Changing a nanobody against a DUF1871 family protein, edit by edit

The target is a DUF1871 family protein from an unclassified Paenibacillus, and the binder is a nanobody.

Target sequence: MNISYDKVEDVINKWDPINLFPLFPPDEYKKEIDFIANFTKKSNDTKEIANYIYVIFTEHFGETVFDKDRDECLTIANSLLE

Starting nanobody: QVQLQESGGGVVGPGGSLRLACAFSGRTGSIYADAWFRQTPGEERDFVAAILSAPGRTSYGDFVEGRFTITRDNAKNTVNLQMNFLKPEDTADYYCAAQQWVSYNSYGVYWGQGTQVTVSS

A model of the two together, with the target as the first chain:
């Protein structure tokens, strides 16, 4: 199954794990979405996608601000494949 | 409950500079986002800039084009907007806003009353 960019964008923006909205513009997660969408072209393994989401948000926002665990990232990865 | 007060607005000529400040009081919690918006009469508020508490990530509206800089001063409990190379199009009421956790399961968005910036030749 191909995961579209629009699907990744919708899932990540609705998740809003950093609570950027509404003050930040609606495209503020574009970098994270681009990385995740590109990764899903190379892998359709839910566990790999979940780990990638965790790593990307941890690297971009730090562990203090990004406080979601790997189980939550797995839930998000599953949402991408629905 | 957090309260916000803007200052630093005024009248300047084209190409001039102004520095806006937003002073916070009653701020609770440790993770927050602060922002500046602007509004002209009869129009919706337009996004100017935002800054996240950590790692200090910033975002700017496209029209800013590198002319404005948002910064946070934790010692003074303020968020500032340095505005350089001002154009007549930048004439507006400028509002600061804050988003922060106020309880275990809730957060709020809080607005100041605004400060007028007028750029006239």
């Amino acid at each position: 199954m191909n995961i579209s960019y629009d699907k990744v964008e919708d899932v990540i923006n609705k998740w809003d794990p950093i609570n950027l909205f509404p003050l930040f513009p609606p495209d503020e997660y574009k970098k994270e979405i681009d990385f995740i969408a590109n990764f899903t072209k190379k892998s359709n393994d839910t566990k790999e996608i979940a780990n990638y989401i965790y790593v990307i948000f941890t690297e971009h926002f730090g562990e203090t601000v990004f406080d979601k665990d790997r189980d939550e990232c797995l839930t998000i990865a599953n949402s991408l494949l629905e | 409950q957090v309260q916000l007060q803007e200052s630093g607005g005024g009248v300047v000529g084209p190409g001039g500079s102004l520095r806006l400040a937003c002073a916070f009081s009653g701020r609770t919690g440790s993770i927050y986002a602060d922002a500046w918006f602007r509004q002209t009469p009869g129009e919706e508020r337009d996004f100017v800039a935002a800054i996240l508490s950590a790692p200090g990530r910033t975002s700017y509206g496209d029209f800013v084009e590198g002319r404005f800089t948002i910064t946070r001063d934790n010692a003074k409990n303020t968020v500032n907007l340095q505005m350089n190379f001002l154009k007549p199009e930048d004439t507006a009421d400028y509002y600061c806003a804050a988003q922060q956790w106020v309880s275990y399961n809730s957060y709020g968005v809080y607005w100041g009353q605004g400060t007028q910036v007028t750029v006239s030749s």

Both the structures and the changes in binding described here are computed predictions, not measurements. Residues are numbered sequentially along each chain.

The first mutant carried T58I+S59F, two neighboring edits in the nanobody's CDR2. In the starting design, T58 made only slight contact with the target's F24 and E28, while S59 packed against the target's F24 and P25 and hydrogen-bonded to E28. The pair was expected to reduce affinity severely, so the starting design remained the incumbent. The model no longer gave a reliable placement for either new side chain. Phenylalanine is much larger than serine and cannot replace its hydrogen bond, which may be part of the problem, though T58I could have contributed.

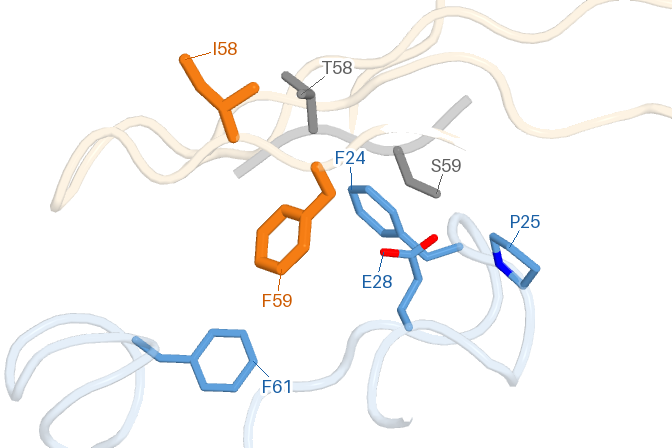
Close-up of S59F and T58I with the target's F24, P25, E28 and F61; the old side chains are gray, the new ones orange and the target's residues blue. These views use one predicted model apiece and draw its polar contacts as dashes; only those that persist from model to model count as bonds in the text.

The next mutant combined L52I in CDR2 with V109L in CDR3. L52 packed against four of the target's hydrophobic residues, I18, L20, F24 and F61, and V109 packed against the target's P22. Together the edits were expected to reduce affinity, and the incumbent stayed. I52 kept L20, F24 and F61 but lost I18, while L109 gave up P22 for a glancing contact with L23. Elsewhere, the binder's Q99 lost a hydrogen bond to the backbone of the target's F21. All four side chains are greasy, so the likelier issue is shape, but the pair can't be separated.

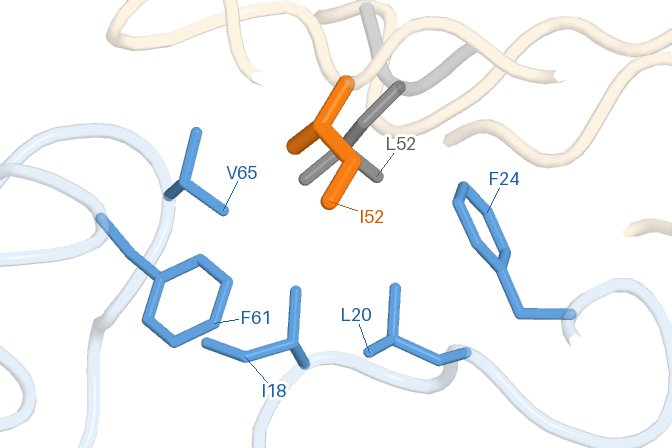
Close-up of L52I with the target's I18, L20, F24, F61 and V65.

A35N+I51W followed, one edit in CDR1 and one in CDR2. The binder's A35 packed against the target's L23, and I51 lightly touched the target's F24. This mutant was expected to reduce affinity by a wide margin, leaving the incumbent in place. Neither new residue had a trustworthy position in the model. A polar asparagine facing a leucine and a bulky tryptophan replacing a smaller isoleucine are both plausible causes.

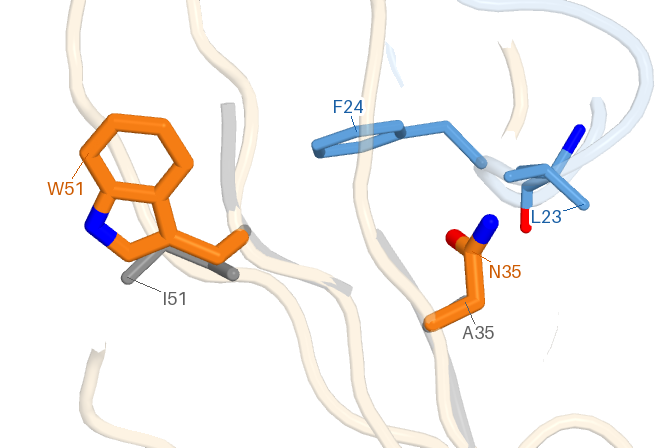
Close-up of A35N and I51W, with the mutant laid onto the earlier design's pose, and the target's L23 and F24.

L52I came back, this time alongside S59K. As before, the binder's L52 covered the target's I18, L20, F24 and F61, and S59 packed against F24 and P25 while hydrogen-bonding to E28. A large loss of affinity was expected, and the incumbent was unchanged. The predicted interface was too uncertain to assign contacts to either edit. A positive lysine might have been thought to suit the acidic E28, yet any such attraction did not rescue the design; lysine's greater size is one possible reason.

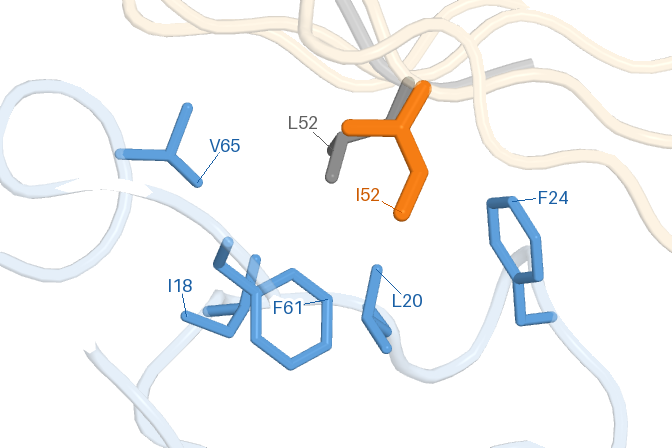
Close-up of L52I with the target's I18, L20, F24, F61 and V65.

The next mutant changed CDR3 twice, with Q99A+W101Y. The binder's Q99 side chain hydrogen-bonded to the backbone of the target's N19 and F21 and packed against L23, while W101 only brushed N19. Affinity was expected to stay about the same, so the edits were not carried forward. A99 kept L23 but lost the hydrogen bonds, and Y101 made slight contacts with I18, N19 and V65. Meanwhile, the binder's Y32 gained a hydrogen bond to the backbone of N19 and packed against that residue, which may have offset the loss.

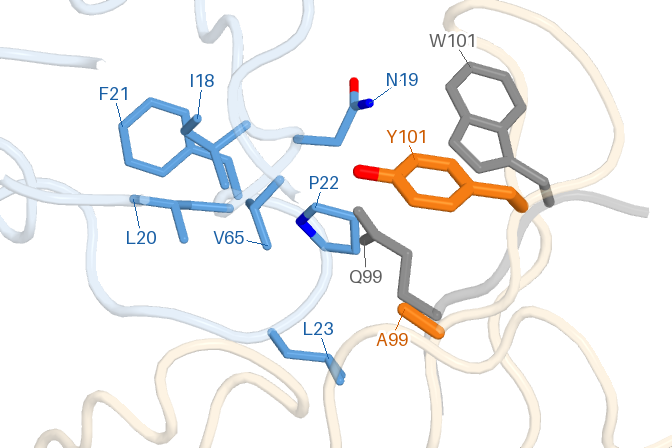
Close-up of Q99A and W101Y with the target's I18, N19, L20, F21, P22, L23 and V65.

A50Y was a single edit in CDR2. A50 is a small residue that packed against the target's F24. Replacing it with tyrosine was expected to reduce affinity drastically, and the incumbent held. The model could not place the new side chain with confidence. Because this edit stood alone, the loss belongs to it, and tyrosine's bulk is the simplest explanation.

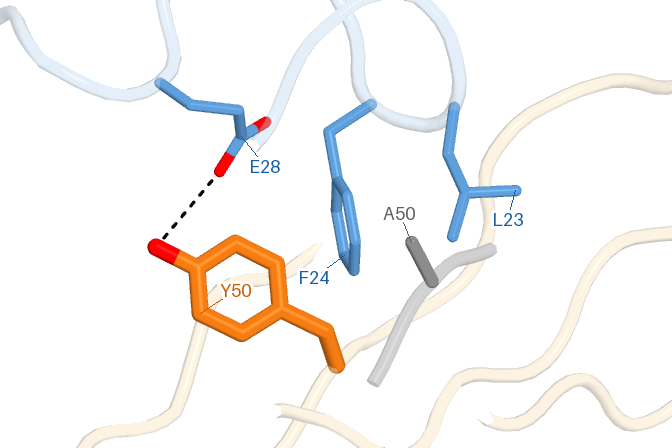
Close-up of A50Y with the target's L23, F24 and E28.

D34A+P55I paired an edit in CDR1 with one in CDR2. The binder's D34 grazed the target's L23, and P55 packed against F61 on a target helix. The mutant was expected to enhance affinity and became the new incumbent, with both edits carried forward. A34 still only grazed L23, and I55 still packed against F61. Y32 now hydrogen-bonded to the backbone of N19 and packed against it, while Y107 packed against P22. Removing a charge near a leucine and placing a flexible greasy side chain on a phenylalanine both make sense, but the pair does not show which mattered.

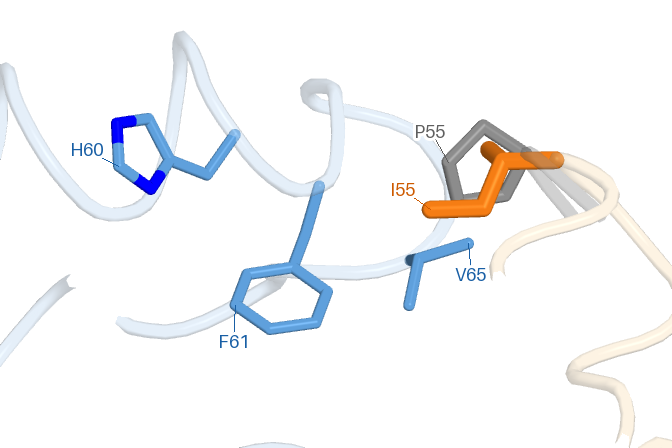
Close-up of P55I with the target's H60, F61 and V65.

N105G tested a CDR3 position on its own. The binder's N105 had no lasting contact with the target. Affinity was expected to be essentially unchanged, and the edit was not kept. G105 made no lasting contact either, which fits a position that contributes little directly to binding.

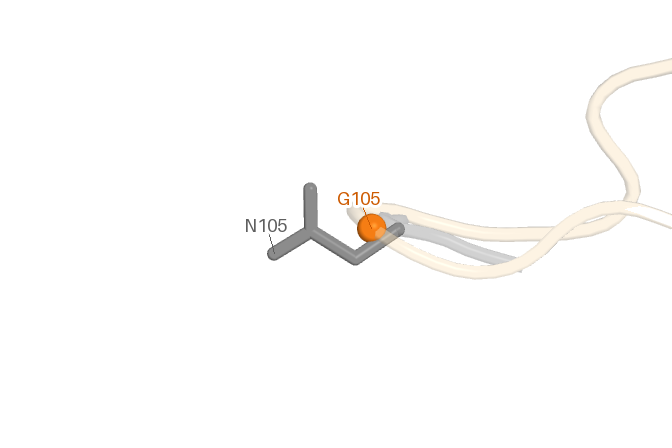
Close-up of N105G, with no target residue close enough to be drawn.

S53F+Q99K edited CDR2 and CDR3 together. The binder's S53 had no steady contact with the target; in the incumbent, the Q99 side chain hydrogen-bonded to the backbone of N19 and L23 and packed against L23. The combination was expected to enhance affinity, making it the new incumbent with both edits retained. F53 still did not settle against the target. K99 hydrogen-bonded to the backbone of N19 and F21 and packed against N19 and L23, while Y107 moved from P22 to N19. Lysine's long, polar-tipped side chain may serve both kinds of contact, although F53 could have helped indirectly.

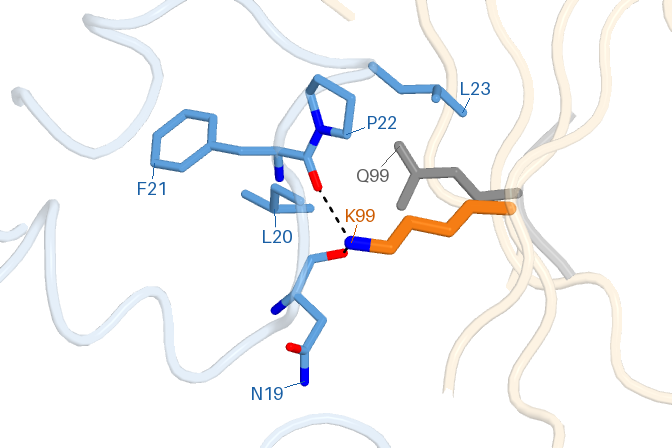
Close-up of Q99K with the target's N19, L20, F21, P22 and L23.

A50F+I51K returned to the center of CDR2. The binder's A50 packed against the target's F24, and I51 made a slight contact with the same residue. This mutant was expected to reduce affinity, so the incumbent stayed. F50 did pack against F24 and E28, but K51 had no steady contact and the whole pose shifted. A35 moved from L23 to F24, and L52 lost L20. The extra contact at position 50 seems to have come at the cost of the surrounding fit, though I51K may share the blame.

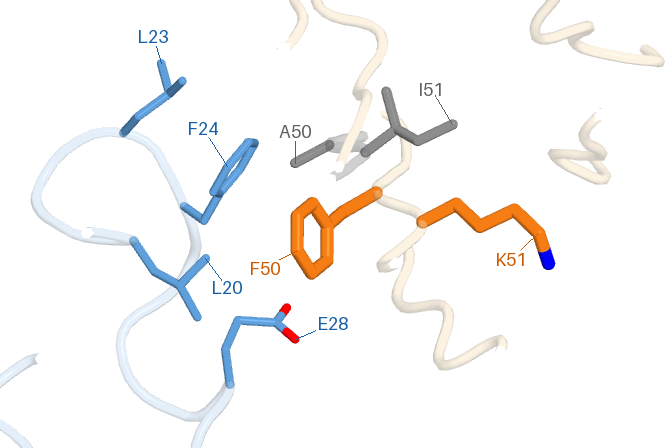
Close-up of A50F and I51K with the target's L20, L23, F24 and E28.

Y32N+K99E changed CDR1 and CDR3. The binder's Y32 hydrogen-bonded to the backbone of the target's N19 and packed against it; K99 hydrogen-bonded to the backbone of N19 and F21 and packed against N19 and L23. Lower affinity was expected, and neither edit was adopted. N32 kept its hydrogen bond but not the packing, consistent with its smaller, nonaromatic side chain. E99 kept only L23. Both positions lost contacts, so the effect can't be assigned to one.

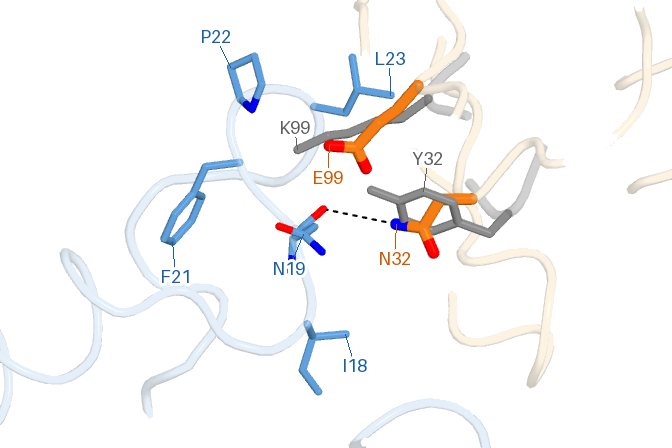
Close-up of K99E and Y32N with the target's I18, N19, F21, P22 and L23.

K99R+Y107E altered two CDR3 residues. The binder's K99 had the contacts just described, and Y107 hydrogen-bonded to N19 and packed against it. The mutant was expected to reduce affinity, and the incumbent remained. R99 kept the hydrogen bond to the backbone of F21 and the packing on L23 but lost N19, while E107 had no steady contact at all. Swapping an aromatic residue for a charged one plausibly cost the packing at 107. Keeping a positive charge at 99 was not enough to preserve the whole mutant.

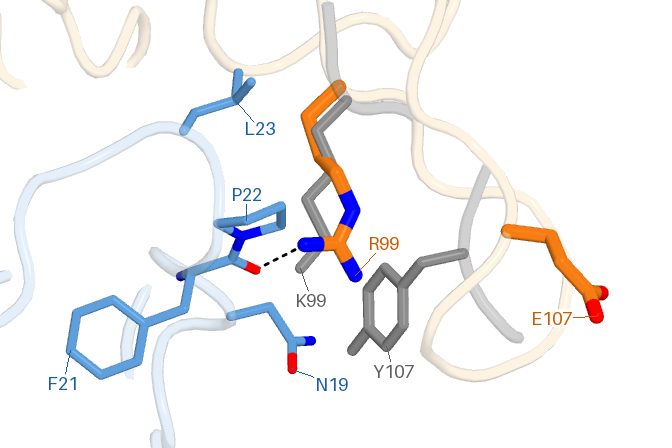
Close-up of K99R and Y107E with the target's N19, F21, P22 and L23.

A50L+R57F placed two hydrophobic side chains in CDR2. A50 packed against the target's F24. R57 formed salt bridges with the helix residues E28 and E32, hydrogen-bonded to the backbone of E28 and packed against F61. Affinity was expected to fall sharply, and the incumbent stood. No dependable contacts could be read for L50 or F57. Phenylalanine cannot replace arginine's charge, while leucine is larger than alanine; either change could have done harm.

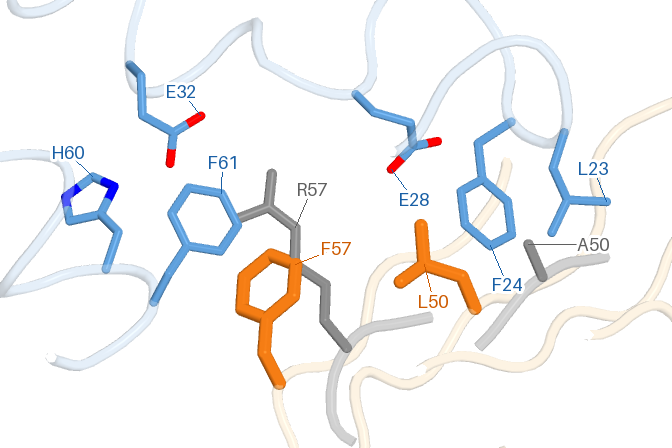
Close-up of R57F and A50L with the target's L23, F24, E28, E32, H60 and F61.

R57Y+A97S gave position 57 a different aromatic residue and also changed CDR3. The binder's R57 held E28, E32 and F61 as before, and A97 packed against L23. The mutant was expected to have reduced affinity and was set aside. Y57 packed against F24, E28 and F61 and hydrogen-bonded to E28, but the salt bridges were gone. S97 made only a passing contact with L23. Tyrosine kept much of the contact but not the charge, which likely matters beside two glutamates, with A97S as a possible accomplice.

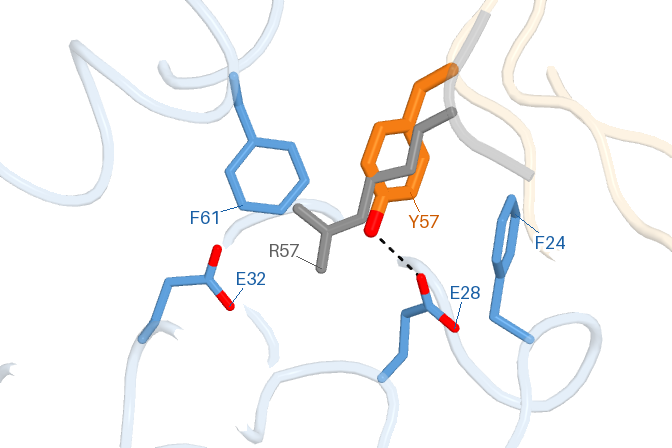
Close-up of R57Y with the target's F24, E28, E32 and F61.

A33S was a small, single edit in CDR1. The binder's A33 lightly touched the target's L23 and F24. The substitution was expected to enhance affinity and was carried forward as the new incumbent. S33 made the same light contacts. Around it, Y32 switched its hydrogen bond from the backbone of N19 to that of I18, L52 gained F24 but lost L20 and F61, and I55 added V65. These mixed changes don't clearly explain the gain.

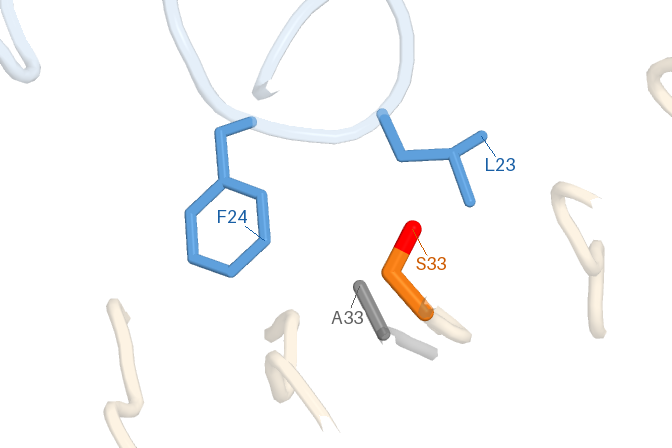
Close-up of A33S with the target's L23 and F24.

A34W+I55F revisited two positions edited earlier. The binder's A34 grazed L23, and I55 packed against F61 and V65. Together the edits were expected to reduce affinity greatly, so the incumbent kept its place. W34 found no steady contact, and F55 packed against H60 instead. The pose shifted, A35 lost L23, and R57's salt bridge moved from E28 to E32. Two larger aromatic side chains may have been hard to fit without disturbing their neighbors.

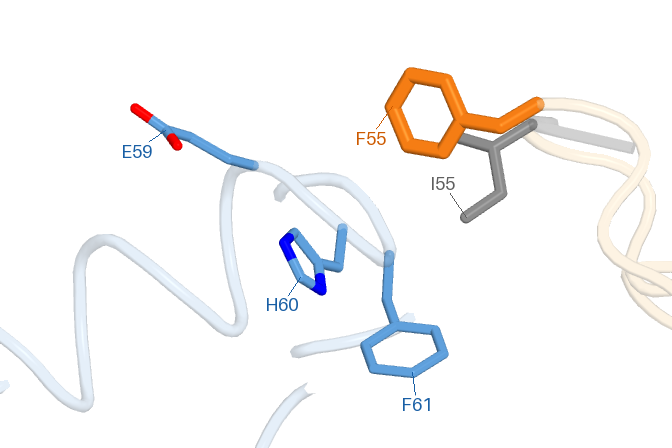
Close-up of I55F, with the old binder laid onto the new pose, and the target's E59, H60 and F61.

A50Y+K99W joined a CDR2 edit with one in CDR3. A50 packed against the target's F24, while K99 hydrogen-bonded to the backbone of N19 and F21 and packed against L23. A severe loss of affinity was expected, and the incumbent was retained. The model offered no reliable position for either side chain. The result agrees with A50Y tested alone, so it says little about K99W itself.

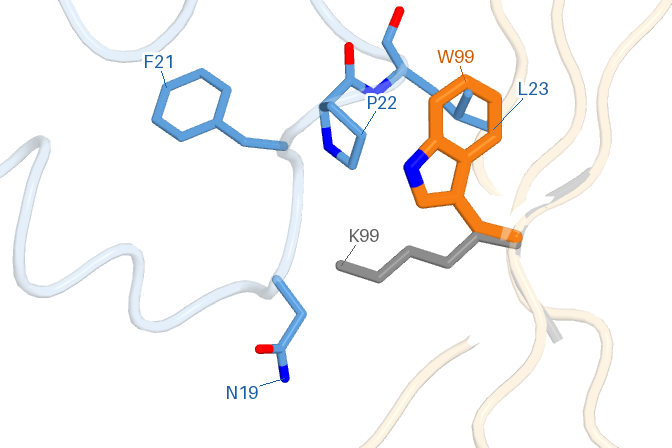
Close-up of K99W, with the mutant laid onto the earlier design's pose, and the target's N19, F21, P22 and L23.

S33K+T58A came next, in CDR1 and CDR2. The binder's S33 touched L23 and F24 lightly, and T58 did the same with F24 and E28. The mutant was expected to lose a great deal of affinity and did not replace the incumbent. Neither side chain was placed convincingly. A long, charged lysine is a poor match for leucine and phenylalanine, which makes S33K a reasonable suspect but not a proven one.

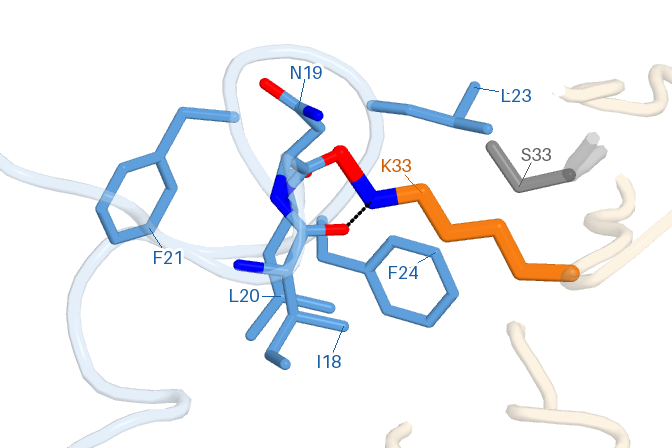
Close-up of S33K with the target's I18, N19, L20, F21, L23 and F24.

S59N tested the CDR2 serine by itself. The binder's S59 packed against the target's F24 and hydrogen-bonded to E28. Asparagine was expected to reduce affinity heavily, and the incumbent was kept. Its predicted placement was unreliable. Asparagine is also polar, so polarity alone does not seem to be enough here; its larger size may be the difference.

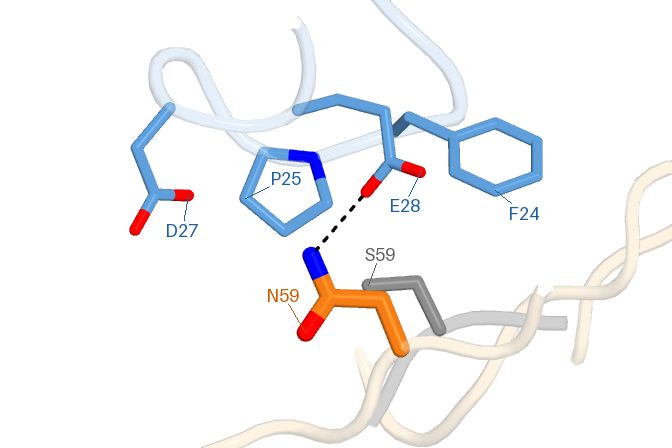
Close-up of S59N with the target's F24, P25, D27 and E28.

That closed the series. The overall best design was the one that arrived with A33S, carrying A33S+D34A+S53F+P55I+Q99K relative to the start. It was expected to enhance affinity by a large margin over the starting nanobody.

Best design: QVQLQESGGGVVGPGGSLRLACAFSGRTGSIYSAAWFRQTPGEERDFVAAILFAIGRTSYGDFVEGRFTITRDNAKNTVNLQMNFLKPEDTADYYCAAKQWVSYNSYGVYWGQGTQVTVSS

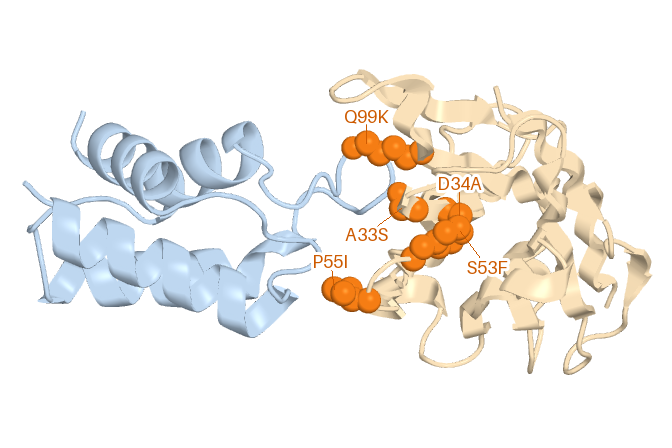
The whole final complex, with the target pale blue, the binder pale orange and the side chains that differ from the start shown as orange spheres.

What does this target want from a binder? The predictions favor a mostly hydrophobic surface against the target's loop from I18 to P25, with a positive charge beside the helix carrying E28 and E32. In the nanobody, A35, F37, F47, A50, L52 and V109 supply the greasy contacts. Position 50 should stay small: tyrosine alone was predicted to be very harmful, and no mutant with a larger residue there did well. Leucine looks preferable to isoleucine at 52, though both tests included a second edit.

Position 57 favors arginine, which can pair with the glutamates and pack on F61; the two aromatic replacements did poorly, each in a pair. Position 59 favors serine, small and able to hydrogen-bond to E28. Asparagine failed there alone, and phenylalanine and lysine failed in pairs.

At 99, lysine is the favored choice, reaching the loop's backbone while packing on L23, but its benefit was never separated from S53F. Aromatic Y32 and Y107 also appear useful near N19, again on evidence from paired edits. Position 55 suits isoleucine against F61 and V65, and position 33 suits a small serine. The main things to avoid are bulk at 50 and 59 and the loss of positive charge at 57. Position 105 seems free to vary, at least to glycine.